Q: How can a nanobody cover exposed aromatic rings while satisfying the polar and charged groups beside them? That is the problem at this site on NuoE, a subunit of bacterial NADH-quinone oxidoreductase.

The target is: MTIRDEVNNGYEDQISHGDLIPMLQQIQDRVGYLSPESIAEVAKNLKISENEVYGVATFYTQFRFNAPGRHTIKICLGTACHVKSGQKLLEALERELKIKTGETTSDGLFDLQRVACLGCCALAPVMQIDDQIYGRVTTARLKKILESYA

The starting nanobody, numbered sequentially rather than by an antibody scheme, is: DVQLVESGGGLVQPGGSLRLSCAASGFTFSDYIMGWFRQAPGKEREFIGGINSIRDITYYAVSVKGRFTISRDNSKNTLYLQMNSLRPEDTAVYYCAAIDDYSASGLFDFDYWGQGTLVTVSS

A model of the two together, with the target as the first chain:
């Protein structure tokens, strides 16, 4: 039985499974992703297997397992964006970058994230790269946009 | 209104099988993480497994791993639980639950719940 460590003034050597998500979130906020080293450390601290940590971490879609790219591409696939060509934009991004959602390109230039909403669904298909919003992105336009980043 | 309605519960002998269904309405089913919980008399509600909204990745509690299988059919807005090799300790009320994939913040902290369906495993 694991003693929950919620109220102690620094007693963290007995952490319950209930702390797993906050620990993973904290690591991702600090490191940018869940590195193999971080996963191993969490498993050790919680006295559970690395496979169990990975099982939970992959079940929740918020966690990344690859280092962040220099530029982050966020794509909205909300209901309105799906009706337009949002899914086709995602497929084009995956094809052009040769990665899936949640991954980083091999040269470290881009990472790709799916988000619930960018607040710009009327401009669908929409993506954001860093702080820049791109609306009504066609597959032809996509390649030019990506080439503008170094 | 969000509604989750479980069905398929009943009485079964040890070693038997049951398949539970959860019909969902009132939200975009394909965007939600879906889960199954159970609560035996006098015990706290226990998360037994779930299936995420992307790539249908599943997670199972150790107590049911290898015996239970979770699946979803997004075209029918239905979540399933196939329970095999049932044991008396599987006797519980089984609940379907849902949470928006992008708002999940706590371990197995789900927002929407069904009314439950009773499964009794007894010889």
């Amino acid at each position: 039985m694991t003693i929950r460590d919620e109220v102690n003034n620094g007693y963290e050597d007995q952490i319950s499974h209930g702390d797993l998500i906050p620990m993973l979130q904290q690591i991702q906020d600090r490191v940018g992703y869940l590195s193999p080293e971080s996963i191993a450390e969490v498993a050790k601290n919680l006295k559970i297997s690395e496979n169990e940590v990975y099982g939970v971490a992959t079940f929740y879609t918020q966690f990344r397992f690859n280092a962040p790219g220099r530029h982050t591409i966020k794509i909205c696939l909300g209901t309105a964006c799906h009706v337009k060509s949002g899914q086709k934009l995602l497929e084009a991004l995956e094809r052009e970058l040769k990665i899936k959602t949640g991954e980083t390109t091999s040269d470290g230039l881009f990472d790709l994230q799916r988000v619930a909403c960018l607040g710009c669904c009327a401009l669908a298909p929409v993506m954001q790269i860093d702080d820049q919003i791109y609306g009504r992105v066609t597959t032809a336009r996509l390649k030019k946009i990506l080439e503008s980043y170094a | 209104d969000v509604q989750l309605v479980e069905s398929g519960g009943g009485l079964v002998q040890p070693g038997g099988s049951l398949r539970l269904s959860c019909a969902a309405s009132g939200f975009t089913f394909s965007d939600y993480i879906m889960g199954w919980f159970r609560q035996a008399p006098g015990k706290e509600r226990e998360f037994i497994g779930g299936i995420n909204s992307i790539r249908d990745i599943t997670y199972y509690a150790v107590s049911v791993k290898g015996r239970f299988t979770i699946s979803r059919d997004n075209s029918k807005n239905t979540l399933y639980l196939q329970m095999n090799s049932l044991r008396p300790e599987d006797t519980a009320v089984y609940y379907c639950a849902a949470i928006d994939d992008y708002s999940a913040s706590g371990l197995f902290d789900f927002d929407y719940w069904g009314q439950g369906t009773l499964v009794t495993v007894s010889s």

A: All structures and binding changes here are computed, not measured. Initially, all three binder CDR loops gather around target Phe59, Tyr60 and Thr61, while binder Asp31 and Tyr102 reach target Arg114.

Q: In the opening round, does binder substitution Ala104Thr bring gain, loss or no change?

A: A predicted loss. In CDR3, Ala104 rests against target Tyr60, and its backbone hydrogen-bonds to target Gln62. The variant cannot be placed reliably; perhaps branching so near the backbone fits poorly.

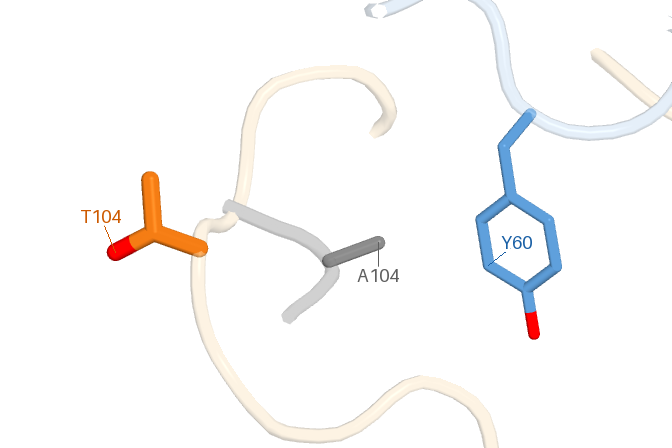
Ala104Thr is overlaid on the earlier pose near target Tyr60, with the old side chain gray, the new one orange and target residues blue. Each close-up shows one of several predicted models, with close polar atoms joined by dashes; the text counts only contacts that most of the models share.

Q: Characterise the effect of Arg55Asp/Gly106Tyr.

A: Neutral: predicted binding is about the same, so the pair is not kept. Binder Arg55 only grazes target Thr101, as binder Gly106 does target Ile21 and Tyr60. The new contacts are uncertain.

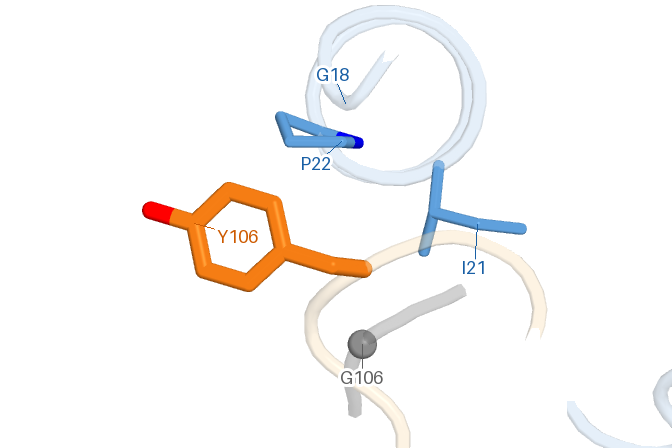
Gly106Tyr is shown with target Gly18, Ile21 and Pro22.

Q: How does Ala104Gly/Ser105Pro compare with the best design so far?

A: It falls short in predicted affinity, with no dependable pose. Glycine removes the methyl group that meets target Tyr60, while proline constrains CDR3 near target Ile21 and Gln25. Either could be responsible.

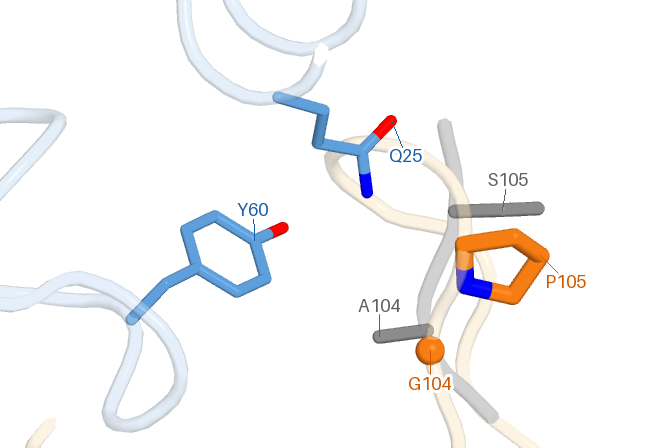
Ala104Gly/Ser105Pro is shown with target Gln25 and Tyr60.

Q: Is binding diminished with Ile33Met/Ile51Tyr?

A: No, it is predicted to be about level, and the starting design stays. Ile33 in CDR1 lies against target Phe59 and Tyr60, while Ile51 in CDR2 just brushes that phenylalanine. Where their replacements sit is unclear.

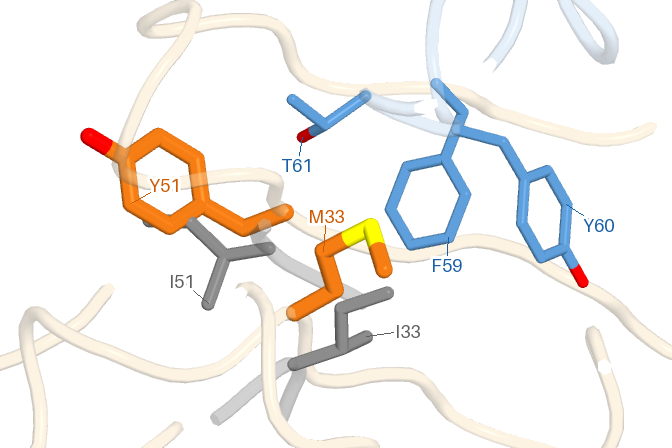
Ile33Met/Ile51Tyr appears with target Phe59, Tyr60 and Thr61.

Q: Is binding preserved with Ile54Asp?

A: No, predicted binding is reduced. Ile54 in CDR2 leans on target Thr61. A carboxylate there may be costly to strip of water, though no reliable pose confirms this.

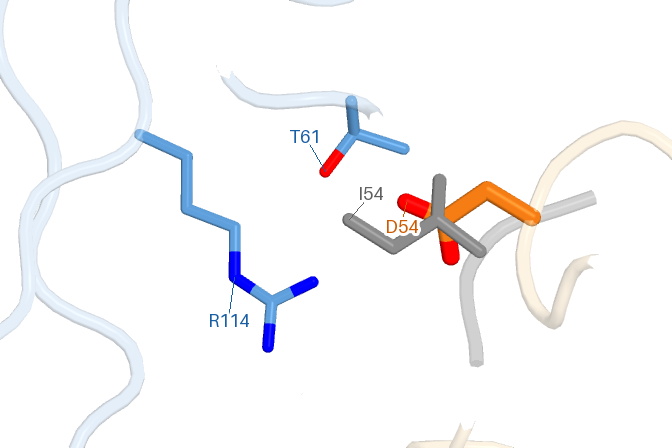
Ile54Asp appears with target Thr61 and Arg114.

Q: Gain, loss or no change from Gly106Pro?

A: A computed loss, with an uncertain pose. Binder Gly106 hardly meets the target, so the cost may come from proline restricting the CDR3 backbone or removing its amide hydrogen.

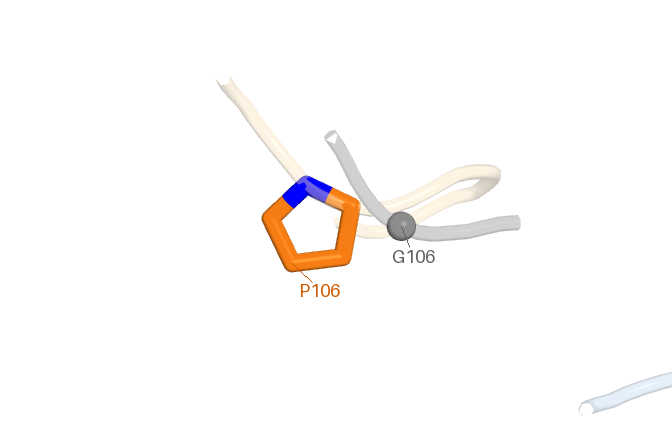
Gly106Pro is overlaid on the earlier pose, with no target residue close enough to draw.

Q: Characterise the effect of Arg55Tyr/Thr58Tyr.

A: Unfavourable: modelled binding suffers. These CDR2 residues originally skim target Thr101 and Phe59, respectively. With no trustworthy placement for the tyrosines, the contacts do not explain the loss.

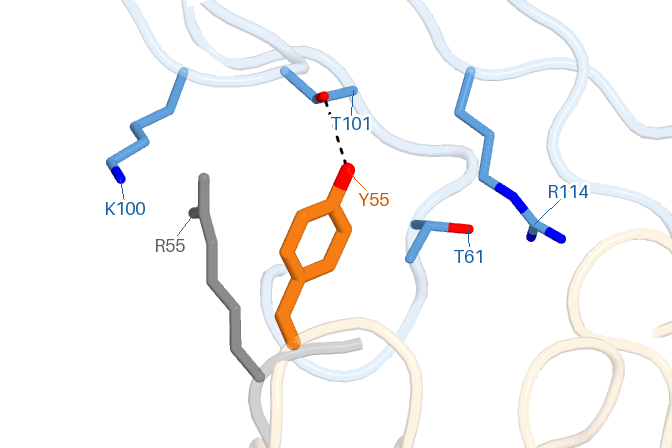
Arg55Tyr is shown with target Thr61, Lys100, Thr101 and Arg114.

Q: How does Ile33Gln compare with the best design so far?

A: It is predicted to outperform it, and is carried forward. Binder residue 33 keeps target Phe59 but trades Tyr60 for Thr61, and the pose shifts. Binder Asn52 gains a hydrogen bond to the backbone of target Thr58, while binder Arg55 meets target Lys100 and forms a salt bridge with target Glu103. The benefit may come from this repositioning more than from glutamine itself.

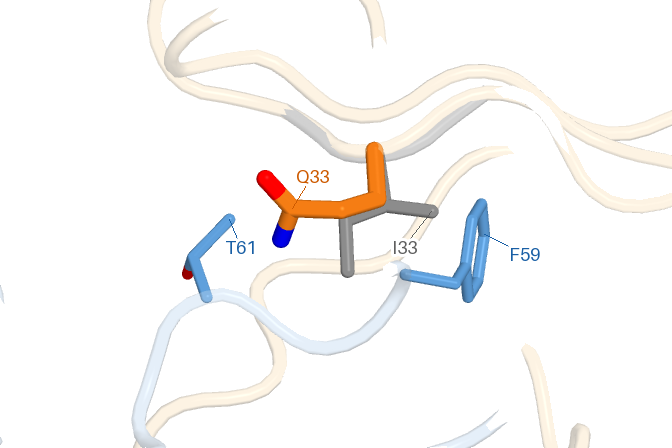
Ile33Gln is shown with target Phe59 and Thr61, the old binder overlaid on the new pose.

Q: Is binding diminished when Ser105Pro is added by itself?

A: Yes, greatly, in the prediction. Binder Ser105 has only glancing contact with target Pro22, yet the variant has no reliable pose. Proline may distort CDR3.

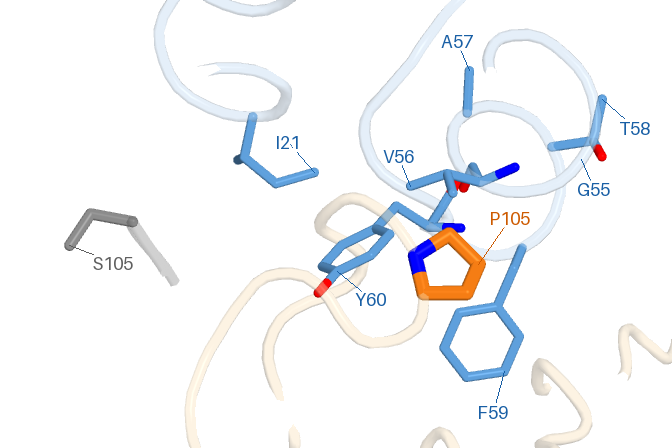
Ser105Pro is overlaid on the earlier pose with target Ile21 and Gly55 through Tyr60.

Q: Is binding preserved with Ser103Arg?

A: No, it is predicted to fall sharply. Ser103 in CDR3 has no consistent target contact, and the variant's placement is uncertain, so contacts leave this unexplained.

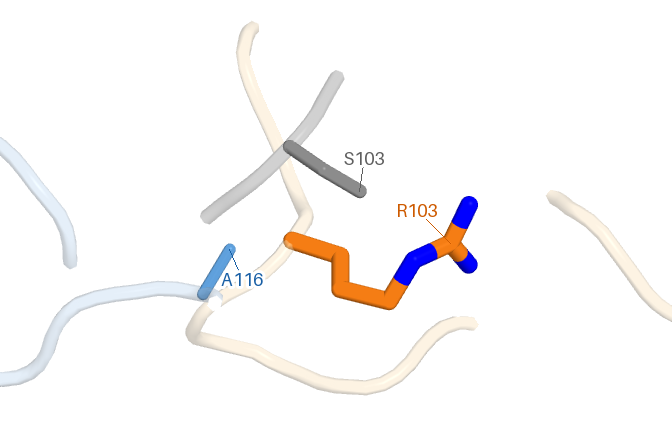
Ser103Arg is overlaid on the earlier pose near target Ala116.

Q: Gain, loss or no change from Asp31Ile/Ile99Met?

A: A predicted gain, and both are kept. In CDR1, Asp31 by now only skims target Leu77, Gln87 and Arg114, whereas isoleucine settles against that leucine. In CDR3, Ile99 has no steady contact, but methionine reaches target Phe59 and Tyr60. Both add nonpolar packing, and their contributions cannot be separated.

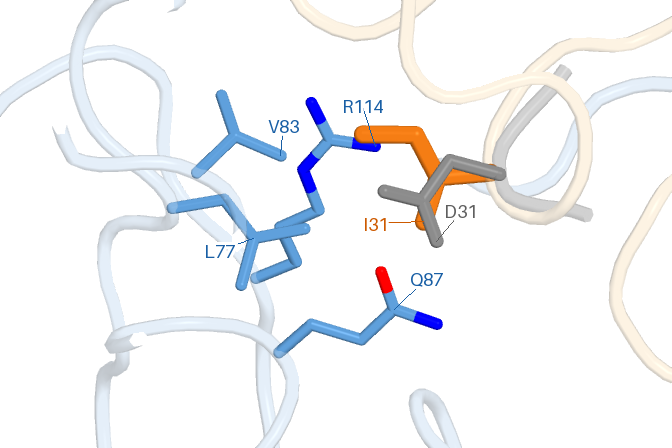
Asp31Ile appears with target Leu77, Val83, Gln87 and Arg114.

Q: Characterise the effect of Gln33Ile/Ala104Lys.

A: Favourable: computed binding improves, making this the best design so far. The restored binder Ile33 adds target Tyr60 to Phe59 and Thr61. The backbone of binder residue 104, already hydrogen-bonded to target Gln25, now also bonds to Gln62; the lysine shows no salt bridge.

Elsewhere, binder framework Phe47 meets target Phe59, and binder Tyr102 gains packing with target Val115 and a hydrogen bond to the backbone of target Arg114. Binder Met99 loses its aromatic contacts, and binder Phe108 leaves target Val56. Neither substitution can take sole credit.

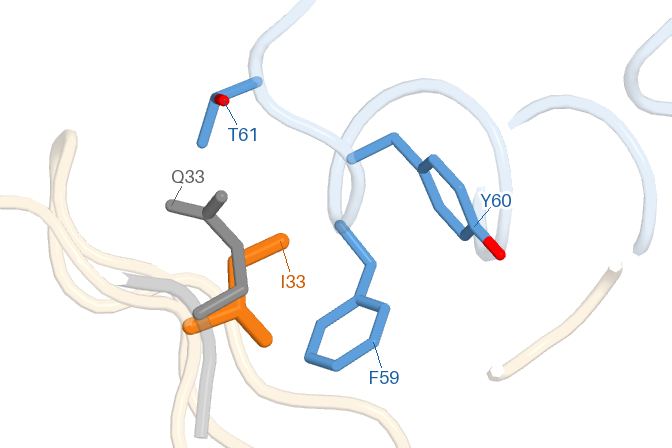
Gln33Ile appears with target Phe59, Tyr60 and Thr61.

Q: How does Tyr102Glu compare with that design?

A: It falls short in predicted affinity. Glutamate at this CDR3 position still touches target Val115 and Ala116, but loses both packing and the backbone hydrogen bond with target Arg114. Binder Met99 regains target Tyr60. Tyrosine's ring and reach seem more useful beside this arginine than an opposite charge.

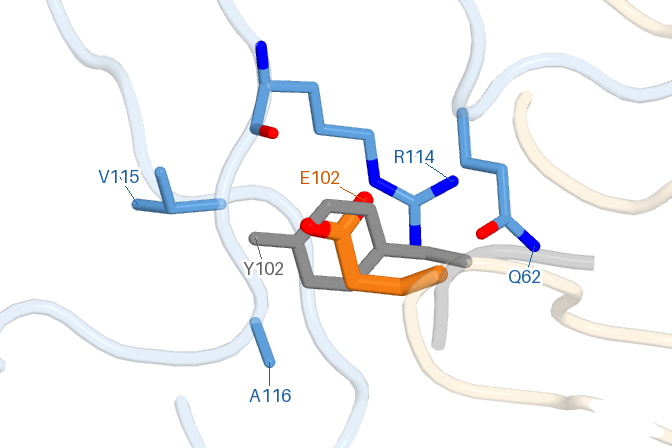
Tyr102Glu is shown with target Gln62, Arg114, Val115 and Ala116.

Q: Is binding diminished with Gly50His?

A: Yes, a large drop is predicted. Gly50 in CDR2 lies just within reach of target Phe59. There may be no room for a ring, though the variant's pose is too uncertain to tell.

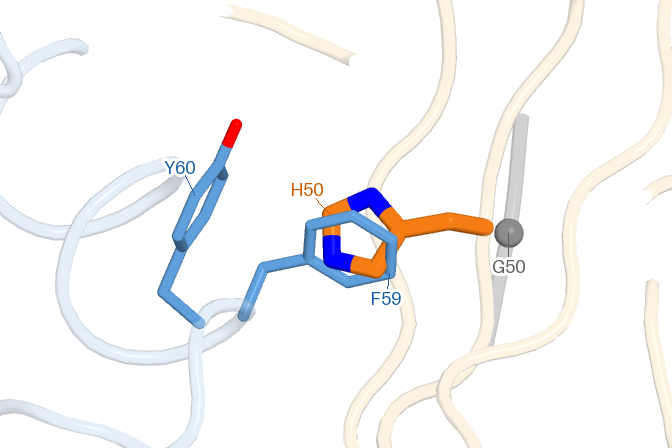
Gly50His is overlaid on the earlier pose with target Phe59 and Tyr60.

Q: Is binding preserved with Asn52Gln/Ile57Ser?

A: No, it is expected to weaken. Binder Asn52 hydrogen-bonds to the backbones of target Thr58 and Phe59, while the longer glutamine keeps only the former bond. Serine gives up most of binder Ile57's packing against target Thr58. Binder Arg55 also loses target Lys100 and Glu103, although binder Met99 regains target Tyr60. Either substitution could loosen CDR2.

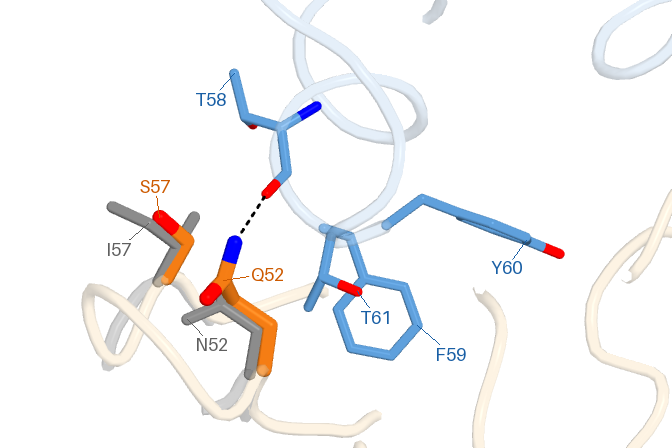
Asn52Gln/Ile57Ser is shown with target Thr58, Phe59, Tyr60 and Thr61.

Q: Gain, loss or no change from Ile57Pro?

A: A large predicted loss. Proline still contacts target Thr58, but the pose moves. Binder Ile54 and Arg55 leave target Lys100, and the salt bridge to target Glu103 breaks. Proline may reshape CDR2, and binder Met99's return to target Phe59 and Tyr60 does not compensate.

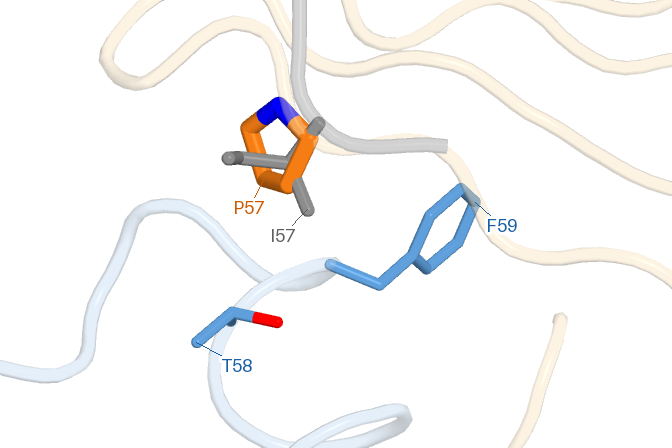
Ile57Pro appears with target Thr58 and Phe59.

Q: Characterise the effect of Asp101Trp/Ser105Gln.

A: Strongly unfavourable for modelled binding. Asp101 in CDR3 holds a web of hydrogen bonds with target Thr61 and Gln62. Tryptophan makes only a backbone bond to that threonine, lying instead against target Leu77 and Arg114 through Ala116. Binder residue 105 loses its hydrogen bond to target Gln25.

Binder Ile31 gains a backbone bond to target Arg114, but binder Asp100 loses its salt bridge there, and binder Ile33 and Ile54 lose target Tyr60 and Lys100, respectively. The new packing apparently cannot replace the polar network, though neither substitution is isolated.

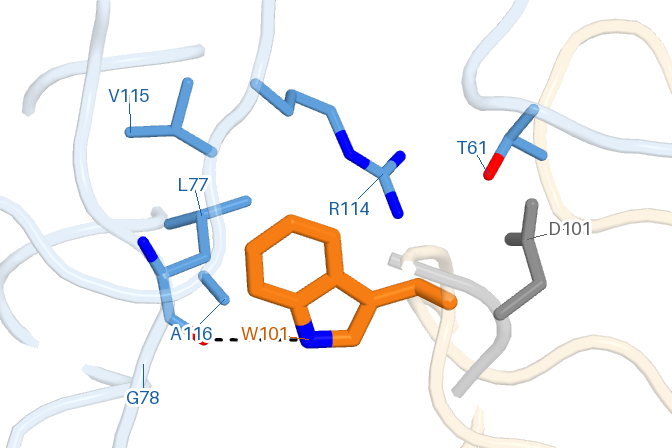
Asp101Trp is shown with target Thr61, Leu77 and Arg114 through Ala116, the old binder overlaid on the new pose.

Q: Which design is best overall?

A: The one carrying Asp31Ile/Ile99Met/Ala104Lys, with position 33 back to isoleucine. It is predicted to bind far better than the start, and its interface is modelled with confidence.

Its sequence is: DVQLVESGGGLVQPGGSLRLSCAASGFTFSIYIMGWFRQAPGKEREFIGGINSIRDITYYAVSVKGRFTISRDNSKNTLYLQMNSLRPEDTAVYYCAAMDDYSKSGLFDFDYWGQGTLVTVSS

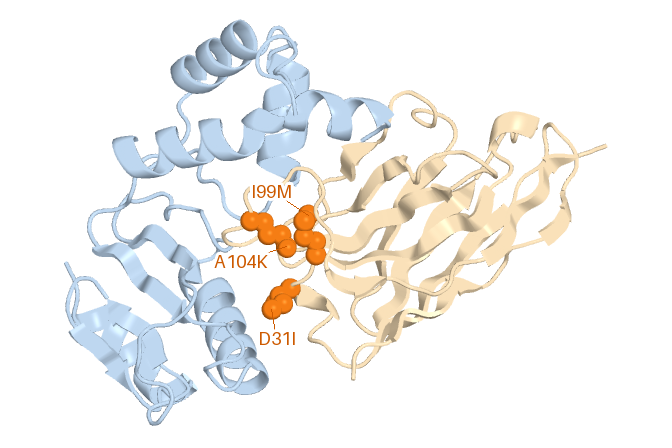
The whole final complex shows the target in pale blue, the binder in pale orange and side chains that differ from the start as orange spheres.

Q: What does this target want from a binder?

A: The predictions favour nonpolar and aromatic cover for the target's Phe59 and Tyr60 patch, supplied by binder Ile33, Phe47, Tyr59 and Phe108. Beside it, they favour short polar side chains: binder Asn52 for the backbone of target Thr58 and Phe59, and binder Asp101 for target Thr61 and Gln62.

Around that centre, the favoured design sets binder Tyr102 and Asp100 against target Arg114, binder Arg55 against target Glu103, and hydrophobic binder Ile54 and Ile57 against target Thr61 and Thr58. Binder Ile31, Met99 and Lys104 are supported only through paired substitutions, and the first two are not among the main final contacts.

In the binder, the predictions argue against proline at 57, 105 or 106, acidic replacements at 54 or 102, threonine at 104, and the bulk of histidine at 50 or arginine at 103.